Interviewer: What is the target?

Designer: A bacterial protein containing a prolyl 4-hydroxylase alpha subunit Fe(2+) 2OG dioxygenase domain. The site is a largely nonpolar patch on a helix and a nearby loop.

Interviewer: The target sequence, possibly just one domain, is: MYRIEDNFYDFPIFLGILDLIKNRPFNQVPENYDGKRCSYGETRQYLTEDSDLVELILSRFPYRKDYRRKIEIGNDVNGFWLKPHSDHSAKRDVTVIYFEGQENNGTTFHYKDRDETTKFIPNRAVHFYPDLKDTYDSESWKHSVKKIDMNVRRTVIVNYVDNTWRDIENCYDR

The starting 63-residue minibinder is: MNEVTYDVTAKDADGEPHEFLVTVNADDLSDALLAQYEDYLNSVTPDELEAFAKKFGLKVEPA

Backbone model:
């Protein structure tokens, strides 16, 4: 089950991250943009190098032996959505932090009997917390992002990936 | 340009209250974030308030 932690960063750290993300260049999004594009320059970027931004983000995400930290920042714009999906099994601990967006821009979790959508509250973390290794079930963690309209949705995602993750070039710990 | 001004009470190390008017540029800020600004600004000392305002370009005036 997912867990919510409000006021995740100390407030000056939260604002520092938000300011750096807002001023970070992203590639231009096409006028008729609809959905998630495969190109991660337009709405999503991985952070792989030391920087003030990474230092602030990782202030709540310590190094963990046998894991790599994979950091993704999102600047999702009008027309963005993610269809229901489960993450790669190598993602053992996933945290999504909300920075800027409308209240209805949260994360939707798809259970067999219901959907639950988290409220998008600034400085809220949503933990896809695996209580145990054995409880990571792709059907239990099926999630989506509803199409956003007339706004920007800014998030940070920090993944702890295990040694089965092959795309190590996009990880901060390489 | 939208601005929001908070009435802030900042207690110093001796517990003495100091009153300020703190103005924040509210462009593109949600109601939730504005409330978080207010909570934070009322939780800090005068020295912390000064440092925060300098870092984020806020206007601070004695009340």
């Amino acid at each position: 089950m997912y867990r919510i932690e409000d006021n995740f960063y100390d407030f000056p750290i939260f604002l520092g991250i938000l300011d750096l993300i807002k001023n970070r260049p992203f590639n231009q999004v096409p006028e008729n943009y609809d959905g998630k594009r495969c190109s991660y320059g337009e709405t999503r970027q991985y952070l792989t190098e030391d920087s003030d931004l990474v230092e602030l983000i990782l202030s709540r995400f310590p190094y963990r032996k046998d894991y790599r930290r994979k950091i993704e920042i999102g600047n999702d714009v009008n027309g963005f959505w993610l269809k229901p999906h489960s993450d790669h099994s190598a993602k053992r601990d996933v945290t999504v932090i909300y920075f800027e967006g409308q209240e209805n821009n949260g994360t939707t979790f798809h259970y067999k009997d219901r959907d639950e959508t988290t409220k998008f509250i600034p400085n809220r973390a949503v933990h896809f917390y695996p209580d145990l290794k054995d409880t990571y079930d792709s059907e239990s963690w099926k999630h989506s992002v509803k199409k956003i309209d007339m706004n920007v949705r800014r998030t940070v995602i920090v993944n702890y990936v295990d040694n089965t993750w092959r795309d190590i070039e996009n990880c901060y710990d390489r | 340009m939208n601005e929001v001004t908070y009435d802030v009470t900042a207690k110093d190390a001796d517990g003495e209250p100091h009153e300020f008017l703190v103005t924040v540029n509210a462009d593109d800020l949600s109601d939730a974030l504005l409330a978080q600004y207010e909570d934070y600004l009322n939780s800090v000392t005068p020295d912390e308030l000064e440092a925060f305002a300098k870092k984020f370009g806020l206007k601070v005036e004695p009340a």

How do they meet?

Designer: Every structure and outcome here is computed, not measured. On the binder's first helix, Ala32, Leu33 and Gln36 lie against target Pro122, with Gln36 hydrogen bonding to its backbone. Binder Leu33, Gln36, Tyr37 and Tyr40 gather around target Phe11. From the second helix, Phe52 covers target Phe11, Pro12 and Leu15, and Phe56 meets target Pro12, Leu15 and Gly16. At each step, a script mutates the best design so far.

Interviewer: How does the L33T, Q36N, Y37F variant compare with the start in affinity?

Designer: It is predicted to fall far short, with no reliable placement on the target. All three original side chains touch target Phe11. Threonine offers less nonpolar surface, and asparagine may be too short for the hydrogen bond to target Pro122, but their effects cannot be separated.

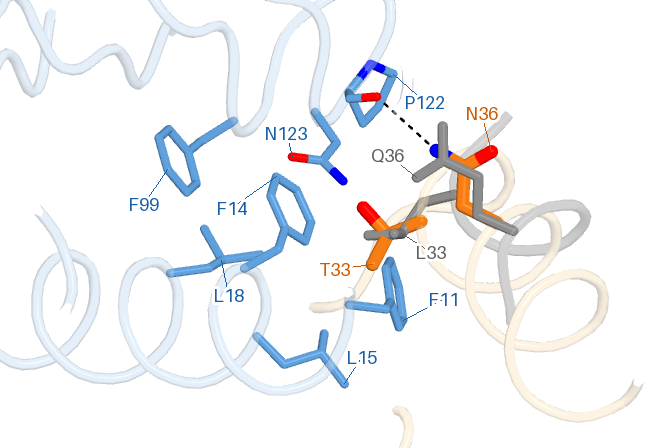
L33T and Q36N, old side chains in gray and new in orange, with target residues including Phe11 and Pro122 in blue. In every panel, a dashed line is a polar contact in that particular model; a bond that most other predictions lack is treated as absent in the text.

Interviewer: Is S30D, Q36K, F56E worth synthesizing for tighter binding?

Designer: No, it is expected to bind far worse, and its position is uncertain. Binder Ser30 only grazes target Pro122, but Gln36 and Phe56 sit against nonpolar target residues, where burying a charge is probably costly.

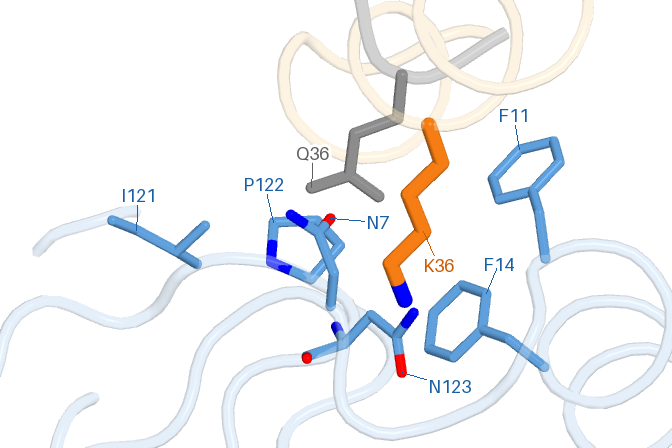
Q36K, overlaid on the earlier design's pose, near target Phe11 and Pro122.

Interviewer: Does L21Y, P46V, L58H, V60L help or hurt?

Designer: It hurts badly in the prediction, leaving no convincing complex. None of these binder positions steadily touches the target beforehand, so contacts don't explain it. The binder's own fold may be disturbed.

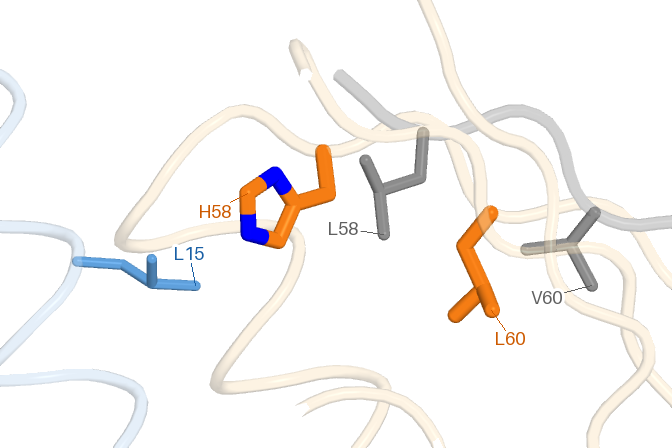
L58H and V60L, with target Leu15.

Interviewer: Would ordering D28H, A32G, Y37T give me a better binder?

Designer: No, a far worse one is predicted, without a dependable binding arrangement. Binder Asp28 only brushes target Glu100. Glycine removes the methyl group resting on target Pro122 and may loosen the helix, while threonine removes the ring against target Phe11 and Leu15.

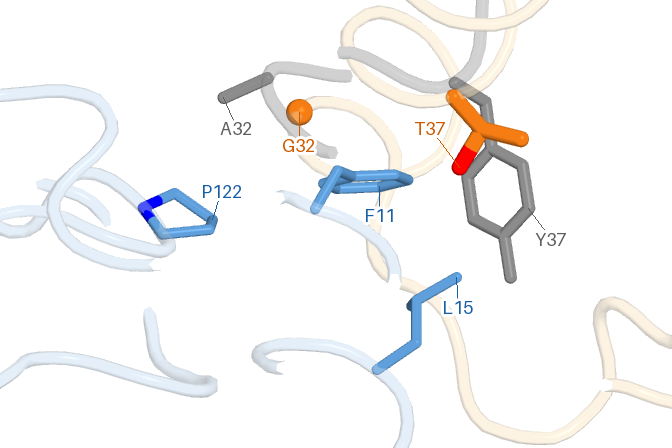
Y37T and A32G, with target Phe11, Leu15 and Pro122.

Interviewer: Rank S30L, L33Q, F52L against the best design so far: which binds more strongly?

Designer: The starting design, by a wide computed margin. The variant cannot be placed with confidence. Binder Leu33 and Phe52 both touch target Phe11, so making one polar and the other smaller plausibly weakens that cluster. The loop mutation near target Pro122 could also contribute.

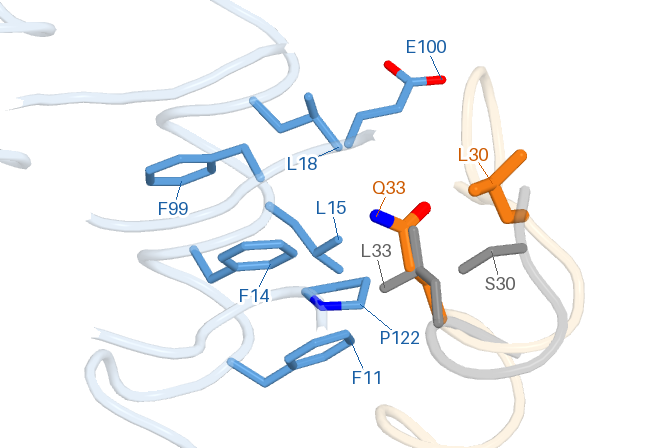
L33Q and S30L, with target Phe11, Glu100 and Pro122.

Interviewer: How does Y37I, Y40F compare in affinity?

Designer: It falls far short of the start in the prediction. Binder Phe40 keeps tyrosine's contacts with target Phe11 and Pro12, whereas Ile37 keeps target Phe11 but loses Leu15. Elsewhere, binder Phe52 loses target Phe11, and binder Phe56 loses target Pro12. This suggests that changes on the first helix affect how the second sits.

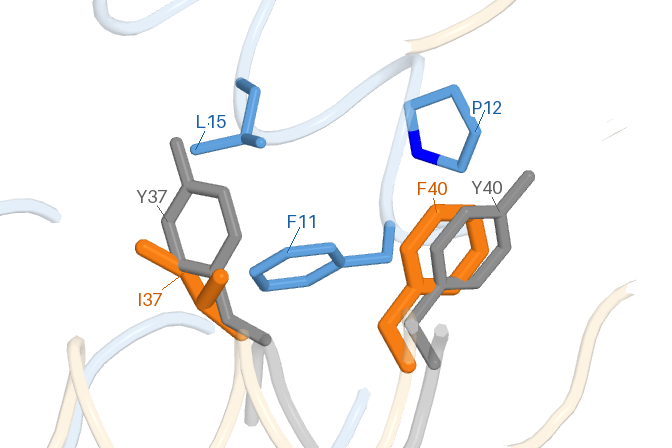
Y40F and Y37I, with target Phe11, Pro12 and Leu15.

Interviewer: Is A32L, Q36I, F52Y, F56Y worth making?

Designer: No, modelled binding is far worse, with no clear placement. Isoleucine's side chain cannot hydrogen bond to target Pro122, and leucine may crowd that proline. The tyrosines add hydroxyls that may lack partners near target Pro12 and Leu15.

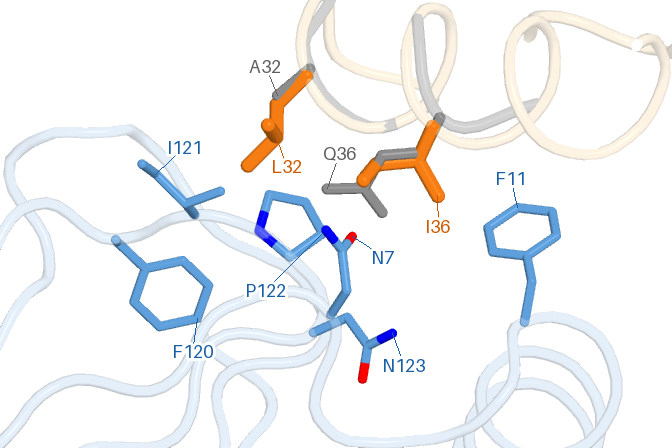
Q36I and A32L, overlaid on the earlier pose, near target Phe11 and Pro122.

Interviewer: Does D28K, S30T, Q36I, F56V help or hurt?

Designer: It is predicted to hurt greatly, and the new contacts are uncertain. The two binder loop residues originally just skim the target. Likelier causes are giving up the hydrogen bond to target Pro122 and the ring covering target Pro12, Leu15 and Gly16.

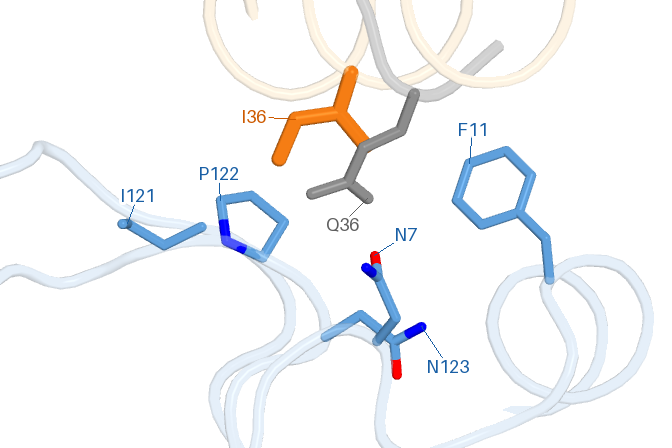
Q36I, with target Phe11, Ile121 and Pro122.

Interviewer: Would ordering D28E, Y37F, Y40A, F52M improve on what I have?

Designer: No, expect a far worse binder, with no trustworthy modelled arrangement. Two rings touching target Phe11 and Pro12 disappear, and a third loses its hydroxyl. Alanine and flexible methionine probably cannot supply the same broad surface.

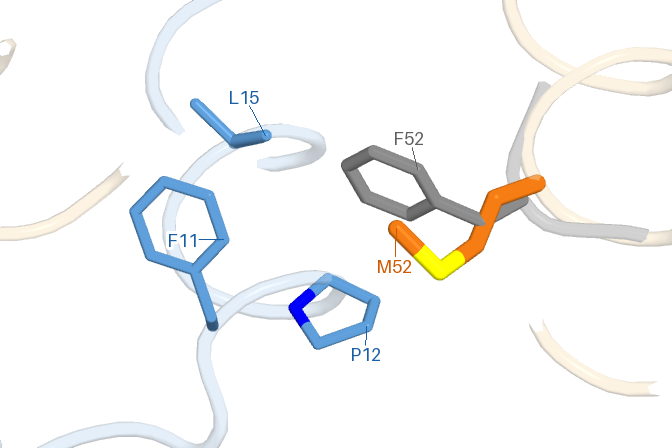
F52M, overlaid on the earlier pose, with target Phe11, Pro12 and Leu15.

Interviewer: Which binds more strongly, N2Y, L21H, D39E, P46V or the best design so far?

Designer: The variant appears stronger in the prediction, so all four mutations carry forward. None of these positions steadily touches the target before or after, so contacts don't explain the gain. P46V also belongs to the losing third step, which shows why a group's result cannot be assigned to each member.

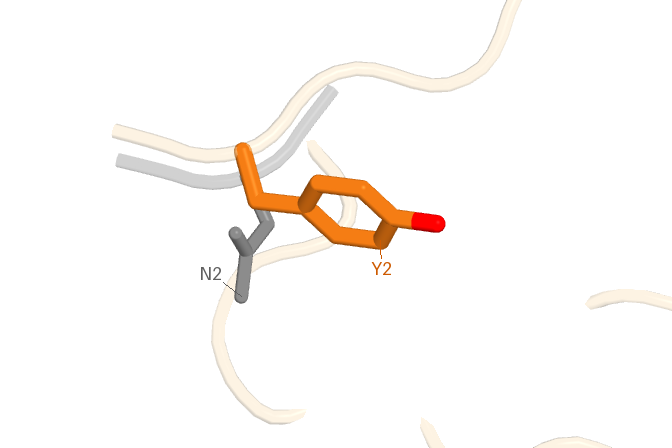
N2Y, with no target residue close enough to draw.

Interviewer: How does adding A32R, Y37E, Y40L, F52I compare with that design?

Designer: Its predicted affinity falls far short, and it finds no reliable position. Three aromatic rings around target Phe11 go, one replaced by a charge, while bulky arginine replaces the alanine against target Pro122. Both shape and polarity seem poorly matched to the patch.

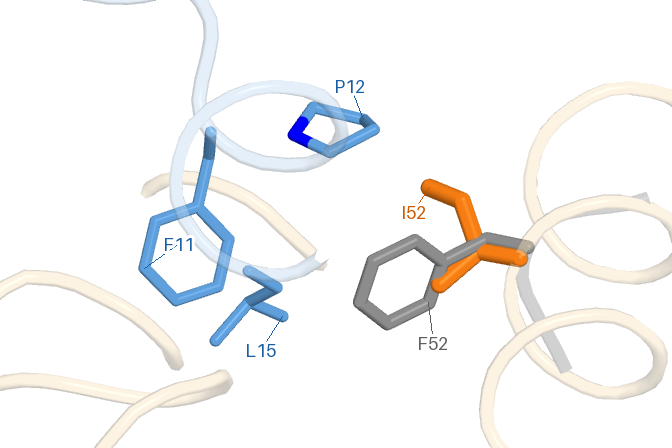
F52I, overlaid on the earlier pose, with target Phe11, Pro12 and Leu15.

Interviewer: Is Y6F, E50R worth synthesizing?

Designer: Yes, likely worth it: predicted binding improves, and both are kept. The binder's first strand loses a hydroxyl and a charge reverses on its second helix. Neither position has a lasting target contact in either design, so any effect through folding or overall charge is conjecture.

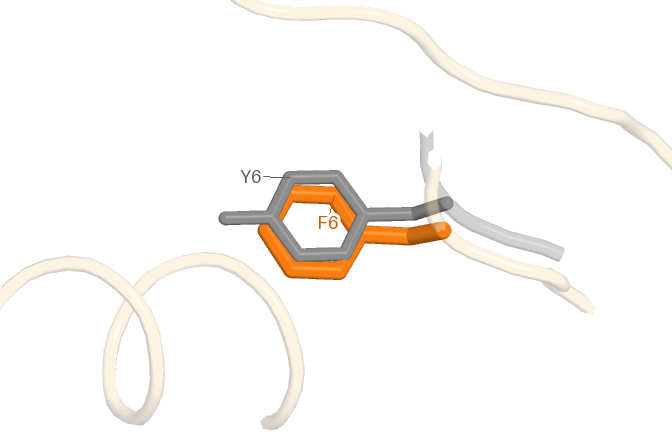
Y6F, with no target residue close enough to draw.

Interviewer: Does H18V, D28G, L29K help or hurt?

Designer: It helps in the prediction, and this becomes the best design so far. Binder Gly28 grazes target Glu100 as Asp28 does, and the other two positions make no consistent contact before or after. Removing a negative charge near that glutamate might ease repulsion, but D28H and D28K also remove it, in losing combinations. The cause remains unclear.

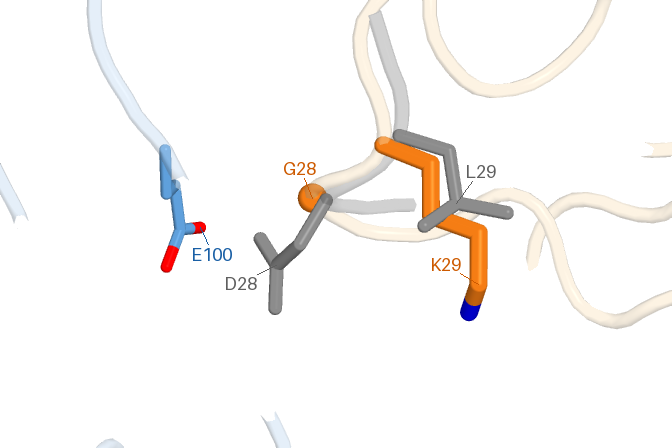
D28G and L29K, with target Glu100.

Interviewer: Would ordering Q36S, Y37F, Y40F, F52W give me a better binder?

Designer: No, a far worse one by computation, with no credible placement. Serine probably cannot reach the backbone of target Pro122, and tryptophan may crowd target Phe11, Pro12 and Leu15. The lost hydroxyls could matter too. Keeping the rings aromatic is not enough in this combination.

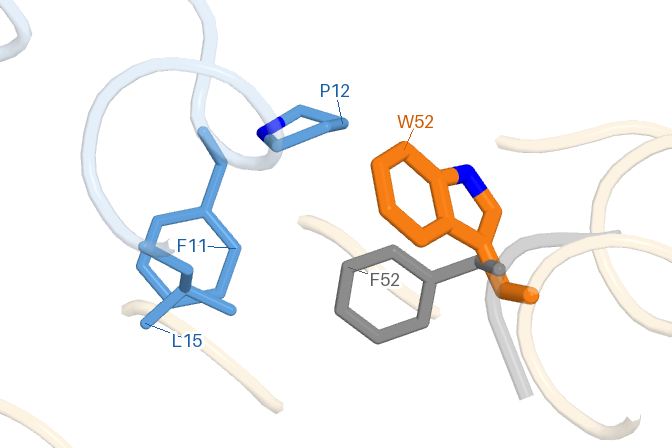
F52W, overlaid on the earlier pose, with target Phe11, Pro12 and Leu15.

Interviewer: Rank A32Y, Y37H, F52Y, F56L against the best design so far.

Designer: The existing design is predicted to bind far more strongly, and the variant's position is unresolved. Tyrosine may be too large beside target Pro122, and more polar rings replace those against target Phe11 and Leu15. Binder Phe56, which by now touches just target Pro12 and Leu15, also loses its ring.

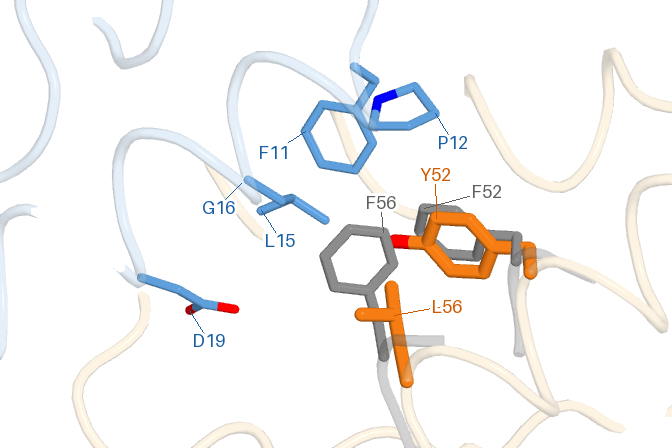
F56L and F52Y, overlaid on the earlier pose, near target Phe11, Pro12 and Leu15.

Interviewer: How does V44I, F56M, V60L compare in affinity?

Designer: It is computed to fall far short. Binder Met56 keeps target Leu15 but loses Pro12, and binder Phe52 loses target Phe11, two losses also seen with Y37I, Y40F. A ring at binder position 56 may help seat the second helix, although V44I and V60L, which lack steady target contacts, could act through the fold.

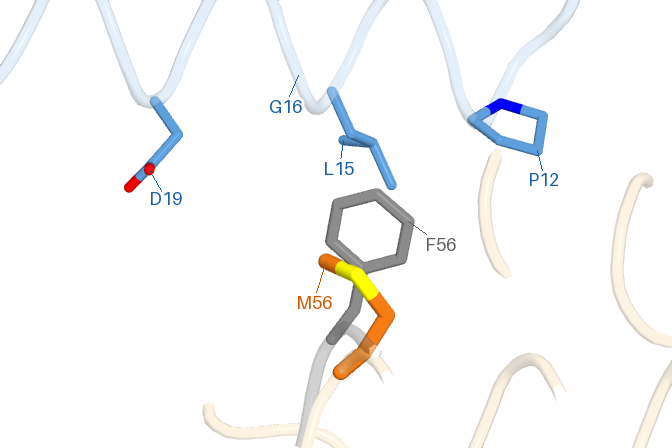
F56M, with target Pro12, Leu15, Gly16 and Asp19.

Interviewer: Which design is best overall?

Designer: The one carrying N2Y, Y6F, H18V, L21H, D28G, L29K, D39E, P46V and E50R. It is predicted to bind far better than the start, with a confidently modelled interface.

Its sequence is: MYEVTFDVTAKDADGEPVEFHVTVNADGKSDALLAQYEEYLNSVTVDELRAFAKKFGLKVEPA

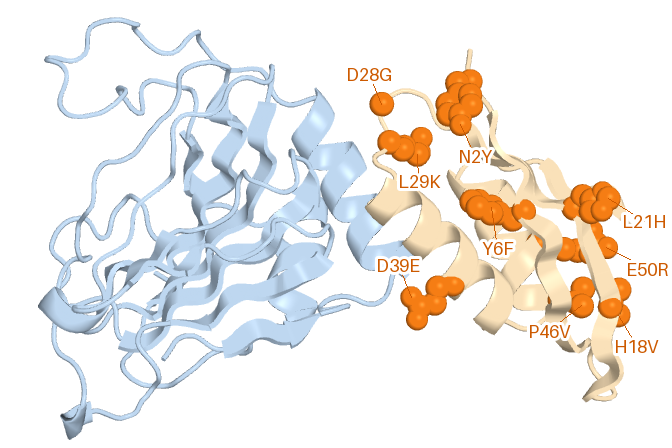
The final complex, target pale blue and binder pale orange, with side chains that differ from the start as orange spheres.

Interviewer: What does this target want from a binder?

Designer: The predictions favor a close, mostly nonpolar fit over target Phe11, Pro12, Leu15 and Pro122. Against target Pro122, that means the binder's small Ala32, hydrophobic Leu33, and Gln36 with the reach for a backbone hydrogen bond. Over the target helix, it means the binder's aromatic Tyr37, Tyr40, Phe52 and Phe56.

Every step altering any of those seven fares far worse, though mutations always come in groups, so no single residue is shown to be essential. The gains come from outside that set, where changes can also do harm. The predictions favor preserving this face and exploring around it, while avoiding new charges on it, smaller replacements for its rings, or loss of the glutamine's hydrogen bond.